# A nanobody against a BamE domain protein

The binder covers a sheet of β-strands on an outer membrane protein assembly factor BamE domain-containing protein from Verrucomicrobiota. This surface mixes basic side chains with small polar residues and exposed hydrophobic ones.

Target sequence: MMKAGRLQCVWLALGALLFSCTGERLTPANVDQVTEGMSKKQVESILGPPTSVETKDFMLLKRTTYVYRQSNGTVTVLFKDDKVAAKSSTLPPK

Starting nanobody: QVKLEESGGGLVQAGGSLRLSCAASGSTSRLFEVGWFRQAPGKEREFVADIVIGNGKTYYADSVKGRFTIYRDNYKNTVYLQMNSLKPEDTAVYYCNARLTGTPRDYWGQGTQVTVSS

Computed backbone of the complex, before any changes:
């Protein structure tokens, strides 16, 4: 029998999958998966929606900042021209 | 909060060099990215170069690649812009910009004038 241990808040036949695990995706392991060149959509698929977003269009640079805030730390992801350029995390290690 | 103080601007002939400095004080342990922007008379402020503090990665506008180099010293609170092969079109007020972790806010210096005579 195939065990659905990944009833991890996505879909599973149990029907409870969509009730959200948004905050649970902000883990040190998931932050490590975010790499330079990723799109905003890829980052949101890994980390979930950010706590705040700001986009600024300068001449010669479009810059977007995602901030993820939790009680135990923050994660900041910087995008240049809509691609990940840097990240920073104060989340405690596991 | 961080305060930024630029220095090193001045008048130079075309083909010359200048080094700009941006000294940061305040919440400097949170520095995430430091960079330079410039604004010529009658134009919008434009990106020149920046450096990510954690990994040292640098980014440049196409018009300055190969001529300008951004780097930080042993104390991560000061960032330099070495400007070589200067051209009259590089004439502008140069502003230091800093970003801190955990906020999308920009911090700006007062600017330093660079004038390149032909």
């Amino acid at each position: 029998m195939m065990k659905a241990g990944r009833l991890q808040c996505v879909w599973l036949a149990l029907g409870a999958l969509l009730f959200s695990c948004t905050g649970e995706r902000l883990t040190p392991a998931n932050v490590d998966q975010v790499t330079e060149g990723m799109s905003k959509k890829q980052v949101e698929s890994i980390l979930g929606p950010p706590t705040s977003v700001e986009t600024k269009d300068f001449m010669l640079l479009k810059r977007t900042t995602y901030v993820y805030r939790q009680s135990n730390g923050t994660v900041t992801v910087l995008f240049k021209d809509d691609k990940v350029a840097a990240k920073s995390s104060t989340l405690p290690p596991k | 909060q961080v305060k930024l103080e630029e220095s090193g601007g001045g008048l130079v002939q075309a083909g010359g060099s200048l080094r700009l400095s941006c000294a940061a004080s305040g919440s400097t342990s949170r520095l995430f990215e430091v960079g330079w922007f410039r604004q010529a008379p009658g134009k919008e402020r434009e990106f020149v170069a920046d450096i990510v503090i954690g990994n040292g990665k640098t980014y440049y506008a196409d018009s300055v690649k190969g001529r300008f180099t951004i780097y930080r010293d042993n104390y991560k609170n000061t960032v330099y812009l070495q400007m070589n092969s200067l051209k009259p079109e590089d004439t502008a007020v140069y502003y230091c910009n800093a970003r801190l972790t955990g906020t999308p806010r920009d911090y700006w210096g007062q600017g330093t004038q660079v004038t390149v005579s032909s």

Every structure and outcome here is a computational prediction, and none comes from an experiment. Residues are numbered sequentially along each chain, not by an antibody scheme. Each round mutates the baseline, meaning the best binder so far, and is judged against it.

## The surface around target Arg63 and Lys80

Is the Glu33→Ser variant likely to gain or lose affinity? It is predicted to lose a great deal. In the baseline, this CDR1 glutamate forms salt bridges with target Arg63 and Lys80, while the variant has no reliably modelled placement. Serine is short and uncharged, so it may leave too much positive charge unbalanced in this design, where binder Arg99 also lies near target Arg63.

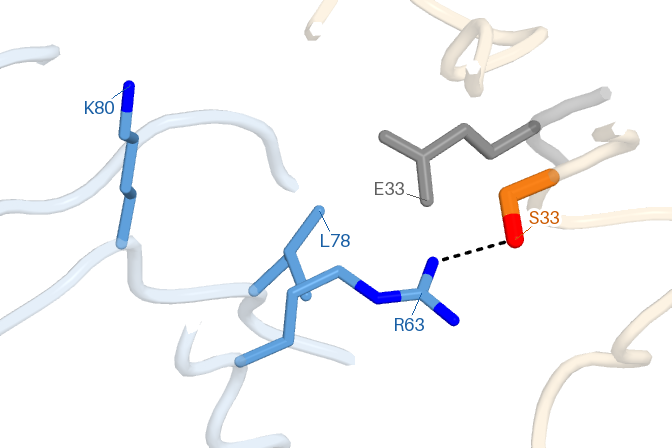
Glu33→Ser beside target Arg63, Leu78 and Lys80, with the old side chain gray, the new one orange and target residues blue. Each close-up shows one of several predicted models, with close polar atoms joined by dashes; the text goes by what most predictions agree on, which may be fewer bonds.

Should Phe32→Tyr, Tyr59→Trp and Thr101→Pro be avoided as a set? Yes, predicted binding drops sharply, and the docking becomes uncertain. Binder Phe32 normally nestles among target Thr76, Leu78, Ala86, Lys87 and Ser88, while binder Tyr59 rests against target Lys80 and binder Thr101 against target Ser88. A buried hydroxyl, a larger ring or a constrained backbone could each be responsible.

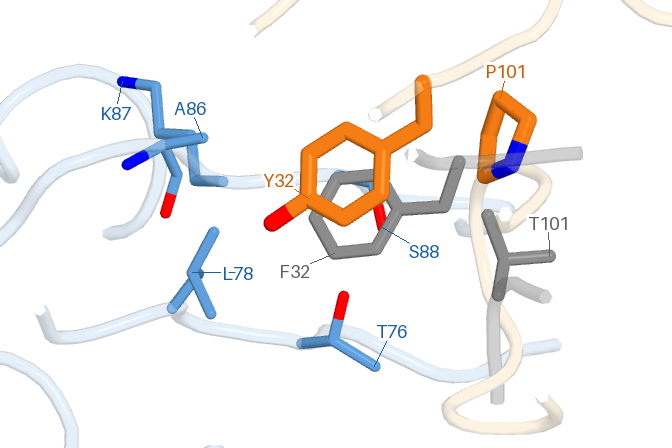
Phe32→Tyr and Thr101→Pro with target Thr76, Leu78, Ala86, Lys87 and Ser88.

Does a variant with Glu33→Lys, Asp50→Glu, Arg99→Asn and Thr101→Tyr at least match the baseline? No, it is predicted to fall far short, with no dependable binding geometry. Binder Lys33 would put a positive charge where an acid pairs with target Arg63 and Lys80. That repulsion is a plausible cause, but the variant also lengthens binder Asp50, another partner of target Lys80, and alters two CDR3 contact residues.

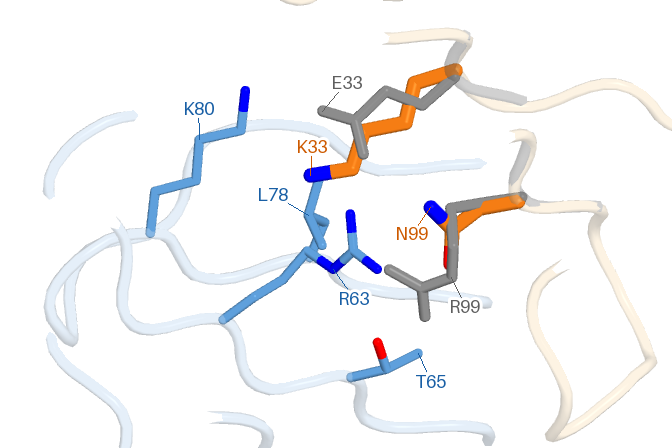
Arg99→Asn and Glu33→Lys overlaid on the baseline pose, near target Arg63, Thr65, Leu78 and Lys80.

Suppose Asp50→Trp, Arg99→Ser and Pro104→Lys are introduced: what happens to binding? It is expected to weaken greatly, and no convincing complex emerges. Tryptophan cannot keep the salt bridge from binder Asp50 to target Lys80. Lysine replaces the compact binder Pro104, which sits against target Glu54 and Thr65, and serine gives up most of the reach of binder Arg99. These effects cannot be separated.

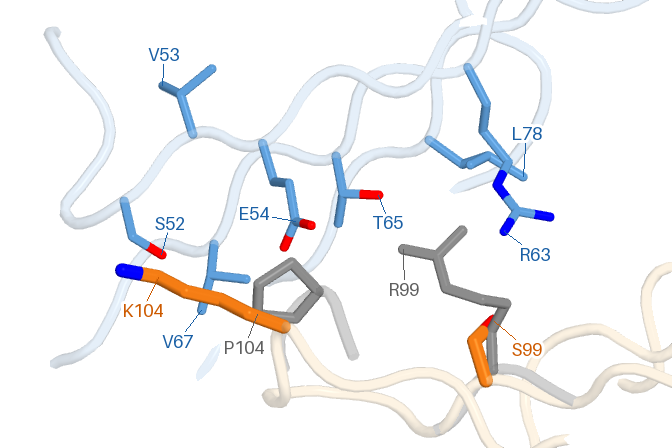
Pro104→Lys and Arg99→Ser overlaid on the baseline pose, near target Glu54, Arg63, Thr65 and Val67.

Are Tyr59→Pro, Arg99→Tyr and Thr103→Phe together beneficial, detrimental or neutral? They are predicted to be strongly detrimental, leaving the binder's position unresolved. Proline removes the ring lying against target Lys80 and may distort the binder's strand. The new aromatics may crowd the sheet, where binder Arg99 hydrogen-bonds to target Thr65 and binder Thr103 only grazes target Thr65 and Val67.

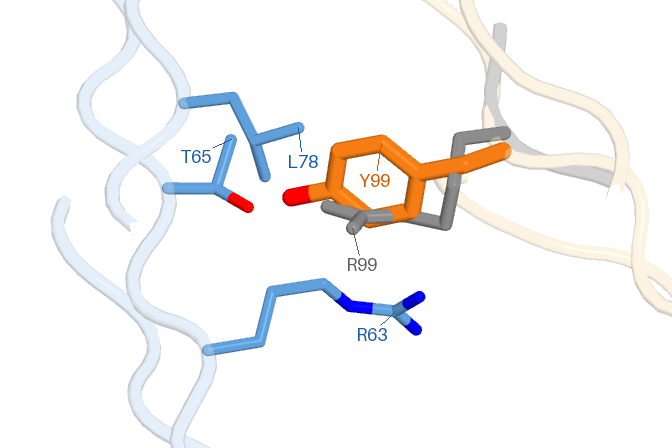
Arg99→Tyr overlaid on the baseline pose, near target Arg63, Thr65 and Leu78.

## CDR2 and the tip of CDR3

If Val52→Ile, Tyr59→Leu, Thr101→Ser and Gly102→Ser go in, does binding go down? Yes, it is predicted to drop. Binder Ile52 keeps the contact with target Ala86, but binder Leu59 only brushes target Leu61 and Lys80. The backbone hydrogen bonds from binder Gly102 to target Arg69 and Thr76 disappear, although binder Ser101 trades its contact with target Ser88 for a backbone bond to target Thr76. The turn may need glycine's flexibility, though this round does not isolate it.

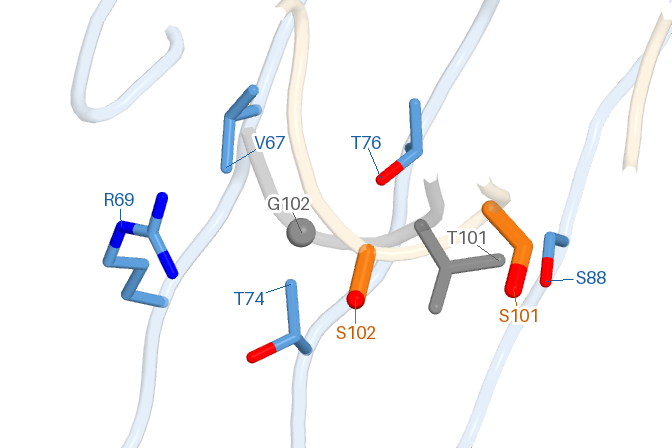
Gly102→Ser and Thr101→Ser with target Arg69, Thr74, Thr76 and Ser88.

Is Tyr59→His likely to raise or lower affinity? It is predicted to raise it, and this variant becomes the baseline. The CDR2 tyrosine lies against target Lys80, whereas the smaller histidine makes only slight contact with it. The contacts do not explain the gain.

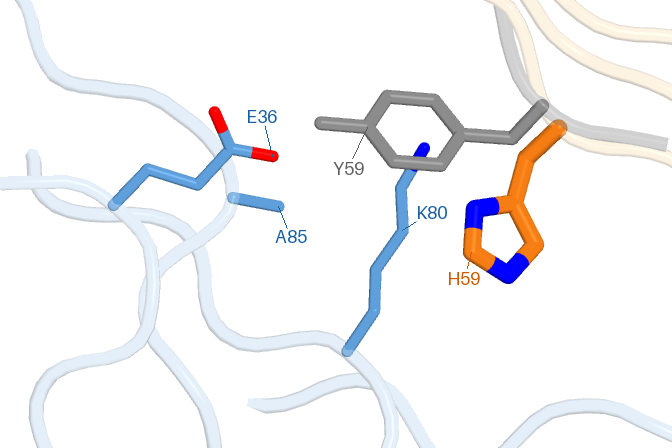
Tyr59→His with target Glu36, Lys80 and Ala85.

Is Phe32→Tyr with Asp50→Gly and Asn97→Ile a combination to avoid? Yes, modelled binding falls steeply, and no trustworthy pose remains. Glycine removes the salt bridge to target Lys80, and isoleucine cannot make the side-chain hydrogen bond that binder Asn97 offers target Arg63. Binder Tyr32 again appears in a large loss, so its hydroxyl may fit poorly near target Leu78 and Ala86, but it is not tested alone.

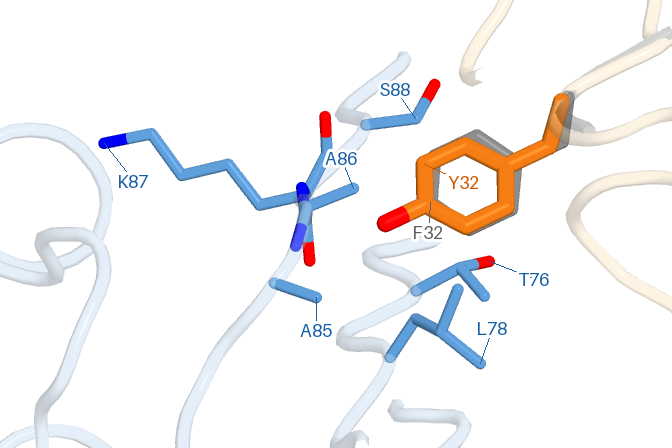
Phe32→Tyr overlaid on the baseline pose, among target Thr76, Leu78, Ala86, Lys87 and Ser88.

Is the Thr101→Ser variant at least as good as the baseline? Yes, it roughly matches it in predicted binding, and the baseline is kept. Threonine leans on target Ser88, while serine lightly touches target Thr76 and Ser88. The methyl group seems to contribute little, which suggests that the earlier loss involving this mutation comes from its companions.

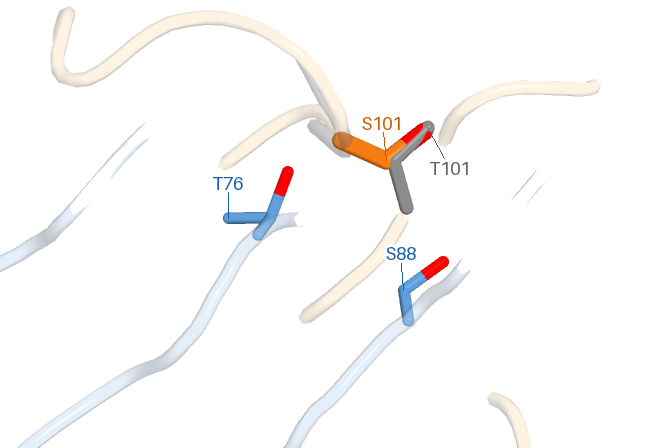
Thr101→Ser with target Thr76 and Ser88.

What would Phe32→Glu, Glu33→Tyr, Thr101→Asn and Gly102→Trp do to binding? They would probably weaken it severely, as the variant finds no credible placement. A charge replaces the well-surrounded ring of binder Phe32, and binder position 33 loses its salt bridge to target Lys80. Tryptophan also adds bulk where the backbone of binder Gly102 meets target Arg69 and Thr76. Any of these could be costly.

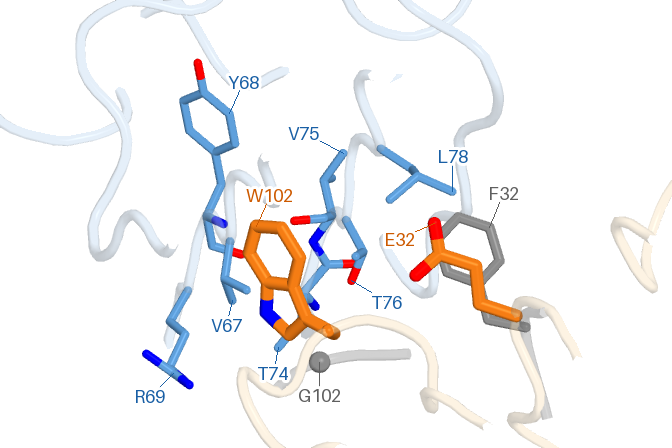
Gly102→Trp and Phe32→Glu overlaid on the baseline pose, near target Val67, Arg69, Thr74, Thr76 and Leu78.

## CDR3 across the target sheet

Which label suits His59→Tyr, Arg99→Ile and Thr101→Glu together: beneficial, detrimental or neutral? The prediction is beneficial, and all three carry forward into the new baseline. Binder Ile99 still lies against target Arg63, giving up a hydrogen bond to target Thr65 but removing the close approach of like charges. Binder Glu101 adds a hydrogen bond to target Ser88. The restored binder Tyr59 rests on target Lys80 and hydrogen-bonds to the backbone of target Ala85. Elsewhere, binder Glu33 gains contact with target Leu78, and binder Pro104 with target Val67.

Relief of repulsion is a reasonable inference, but no single mutation can take the credit. Earlier variants that replace binder Arg99 with asparagine, serine or tyrosine fare badly, so removing that charge does not guarantee a gain.

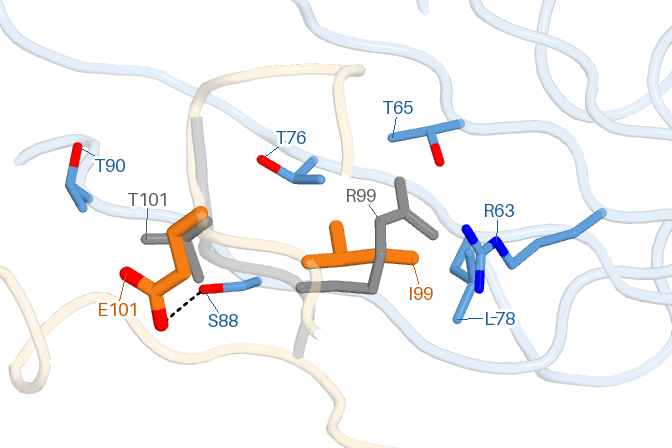
Arg99→Ile and Thr101→Glu with target Arg63, Thr65, Thr76, Ser88 and Thr90.

With Arg30→Ser, Asn55→Thr and Thr103→Ser, does binding go down? No, it is predicted to hold about steady, and the baseline stays. Binder positions 30 and 55 have no persistent target contact before or after. Binder Ser103 skims target Thr65, Val67 and Arg69 just as threonine does, so the interface has little to lose.

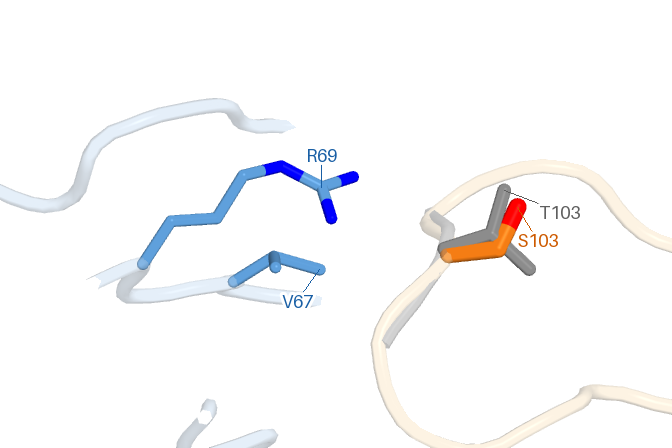
Thr103→Ser with target Val67 and Arg69.

Is Asp106→Asn likely to gain or lose affinity? It is predicted to lose affinity and is not kept. This CDR3 aspartate forms salt bridges with target Lys56 and Arg63, while asparagine retains only a hydrogen bond to target Arg63. Binder Glu33 and Asp50 pick up salt bridges to that arginine, apparently without making up the difference. Because the two side chains are so similar in shape, the loss points to the charge.

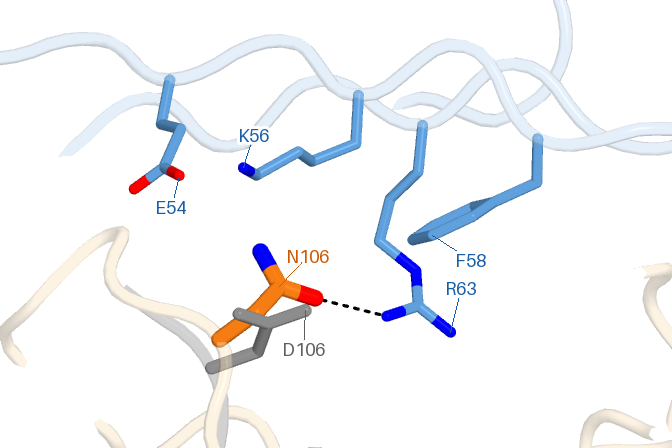
Asp106→Asn with target Glu54, Lys56, Phe58 and Arg63.

## The surface around target Ala86 and Ser88

Should Val52→Ile be avoided? Not necessarily, since it is predicted to be about neutral, and the baseline is unchanged. Both side chains sit against target Ala86, and binder Glu33 gains a salt bridge to target Arg63 without evident benefit. This spot seems to accept either branched hydrophobic residue.

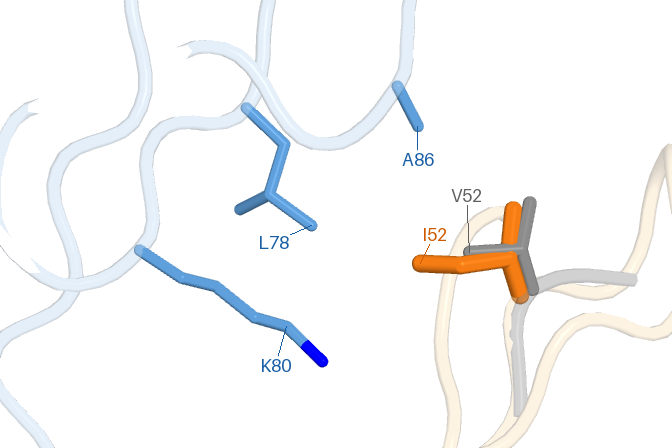
Val52→Ile with target Leu78, Lys80 and Ala86.

Does a variant with Gly54→Ser, Glu101→Ile and Gly102→Asp at least equal the baseline? No, its predicted binding falls short, and it is set aside. Binder position 54 remains without a stable contact. Binder Ile101 still touches target Ser88 and makes a backbone hydrogen bond to target Thr76, but loses the hydrogen bond to that serine. Binder Asp102 keeps the backbone bond to target Arg69 and meets target Thr74, while losing its own bond to target Thr76. Either CDR3 change may account for the decline.

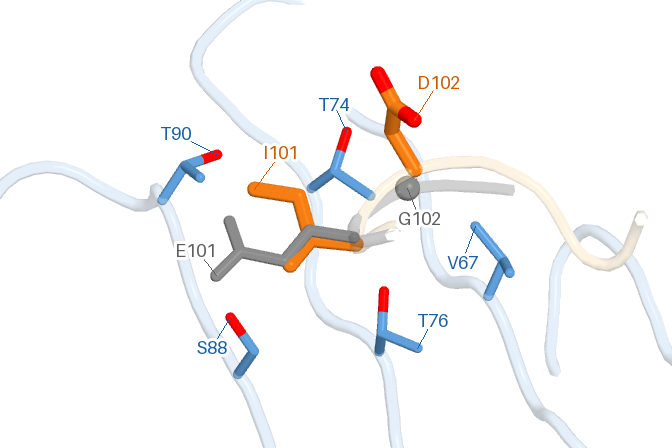
Gly102→Asp and Glu101→Ile with target Val67, Thr74, Thr76, Ser88 and Thr90.

Suppose Glu33→Ser, Val52→Ile, Asn55→Thr and Thr103→Ser are combined: how does binding respond? It is predicted to improve, and the variant becomes the baseline. Binder Ser33 gives up the salt bridge to target Lys80 and only grazes target Leu78, while the other three positions keep their previous roles. The interface shifts elsewhere. Binder Phe37 reaches target Leu61, binder Arg45 forms a backbone-to-backbone hydrogen bond with target Met59, and binder Glu101 bonds to target Thr74. Binder Pro104 leaves target Glu54 and Thr65.

The same Glu33→Ser mutation is very damaging in the starting design. Perhaps the acid matters less once binder Arg99 no longer adds positive charge beside target Arg63. The other three mutations appear in roughly neutral rounds, but the source of this gain is not isolated.

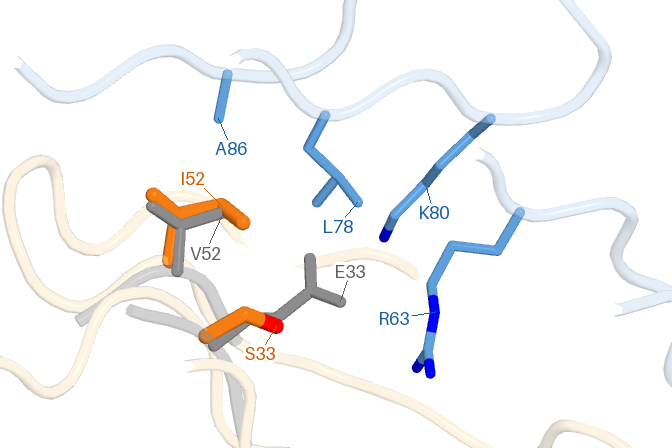
Glu33→Ser and Val52→Ile with target Arg63, Leu78, Lys80 and Ala86.

## The whole interface

That baseline is the best design overall, with a confidently modelled interface and far better predicted binding than the start. It carries Glu33→Ser, Val52→Ile, Asn55→Thr, Arg99→Ile, Thr101→Glu and Thr103→Ser.

Final nanobody: QVKLEESGGGLVQAGGSLRLSCAASGSTSRLFSVGWFRQAPGKEREFVADIIIGTGKTYYADSVKGRFTIYRDNYKNTVYLQMNSLKPEDTAVYYCNAILEGSPRDYWGQGTQVTVSS

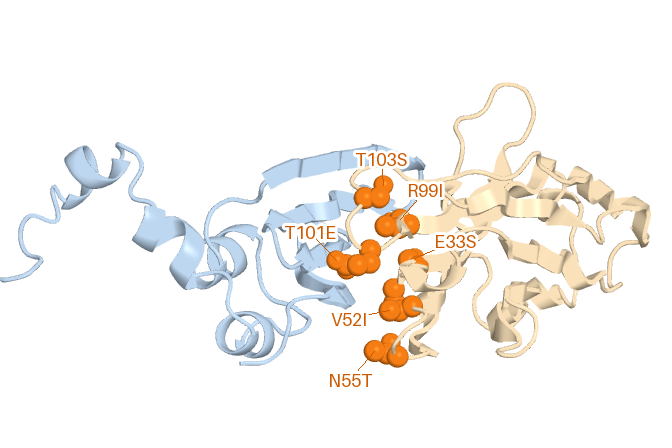
The final complex, with the target pale blue, the binder pale orange and the side chains that differ from the start as orange spheres.

The predictions favor a binder that complements the target's basic residues. Binder Asp106, paired with target Lys56 and Arg63, has the most direct support. Binder Asp50 pairs with target Lys80, and binder Asn97 hydrogen-bonds to target Arg63. The best designs place an uncharged isoleucine at binder position 99, and the value of an acid at position 33 depends on the surrounding sequence.

The favored hydrophobic contacts are binder Phe32 near target Leu78 and Ala86, and valine or isoleucine at binder position 52. Tyrosine or histidine suits binder position 59. Framework residues Phe37, Phe47 and Trp108 cover the target stretch from Phe58 to Leu61, though no round tests them. At the CDR3 tip, the models favor binder Glu101 among the hydroxyls of target Thr74, Thr76 and Ser88, followed by binder Gly102 with its backbone bonds to target Arg69 and Thr76.

The predictions argue against neutralizing binder Asp106 and, less directly, against adding positive charge near target Arg63. Every variant that replaces binder Phe32, Asp50 or Gly102 also fares worse, although always in company with other mutations.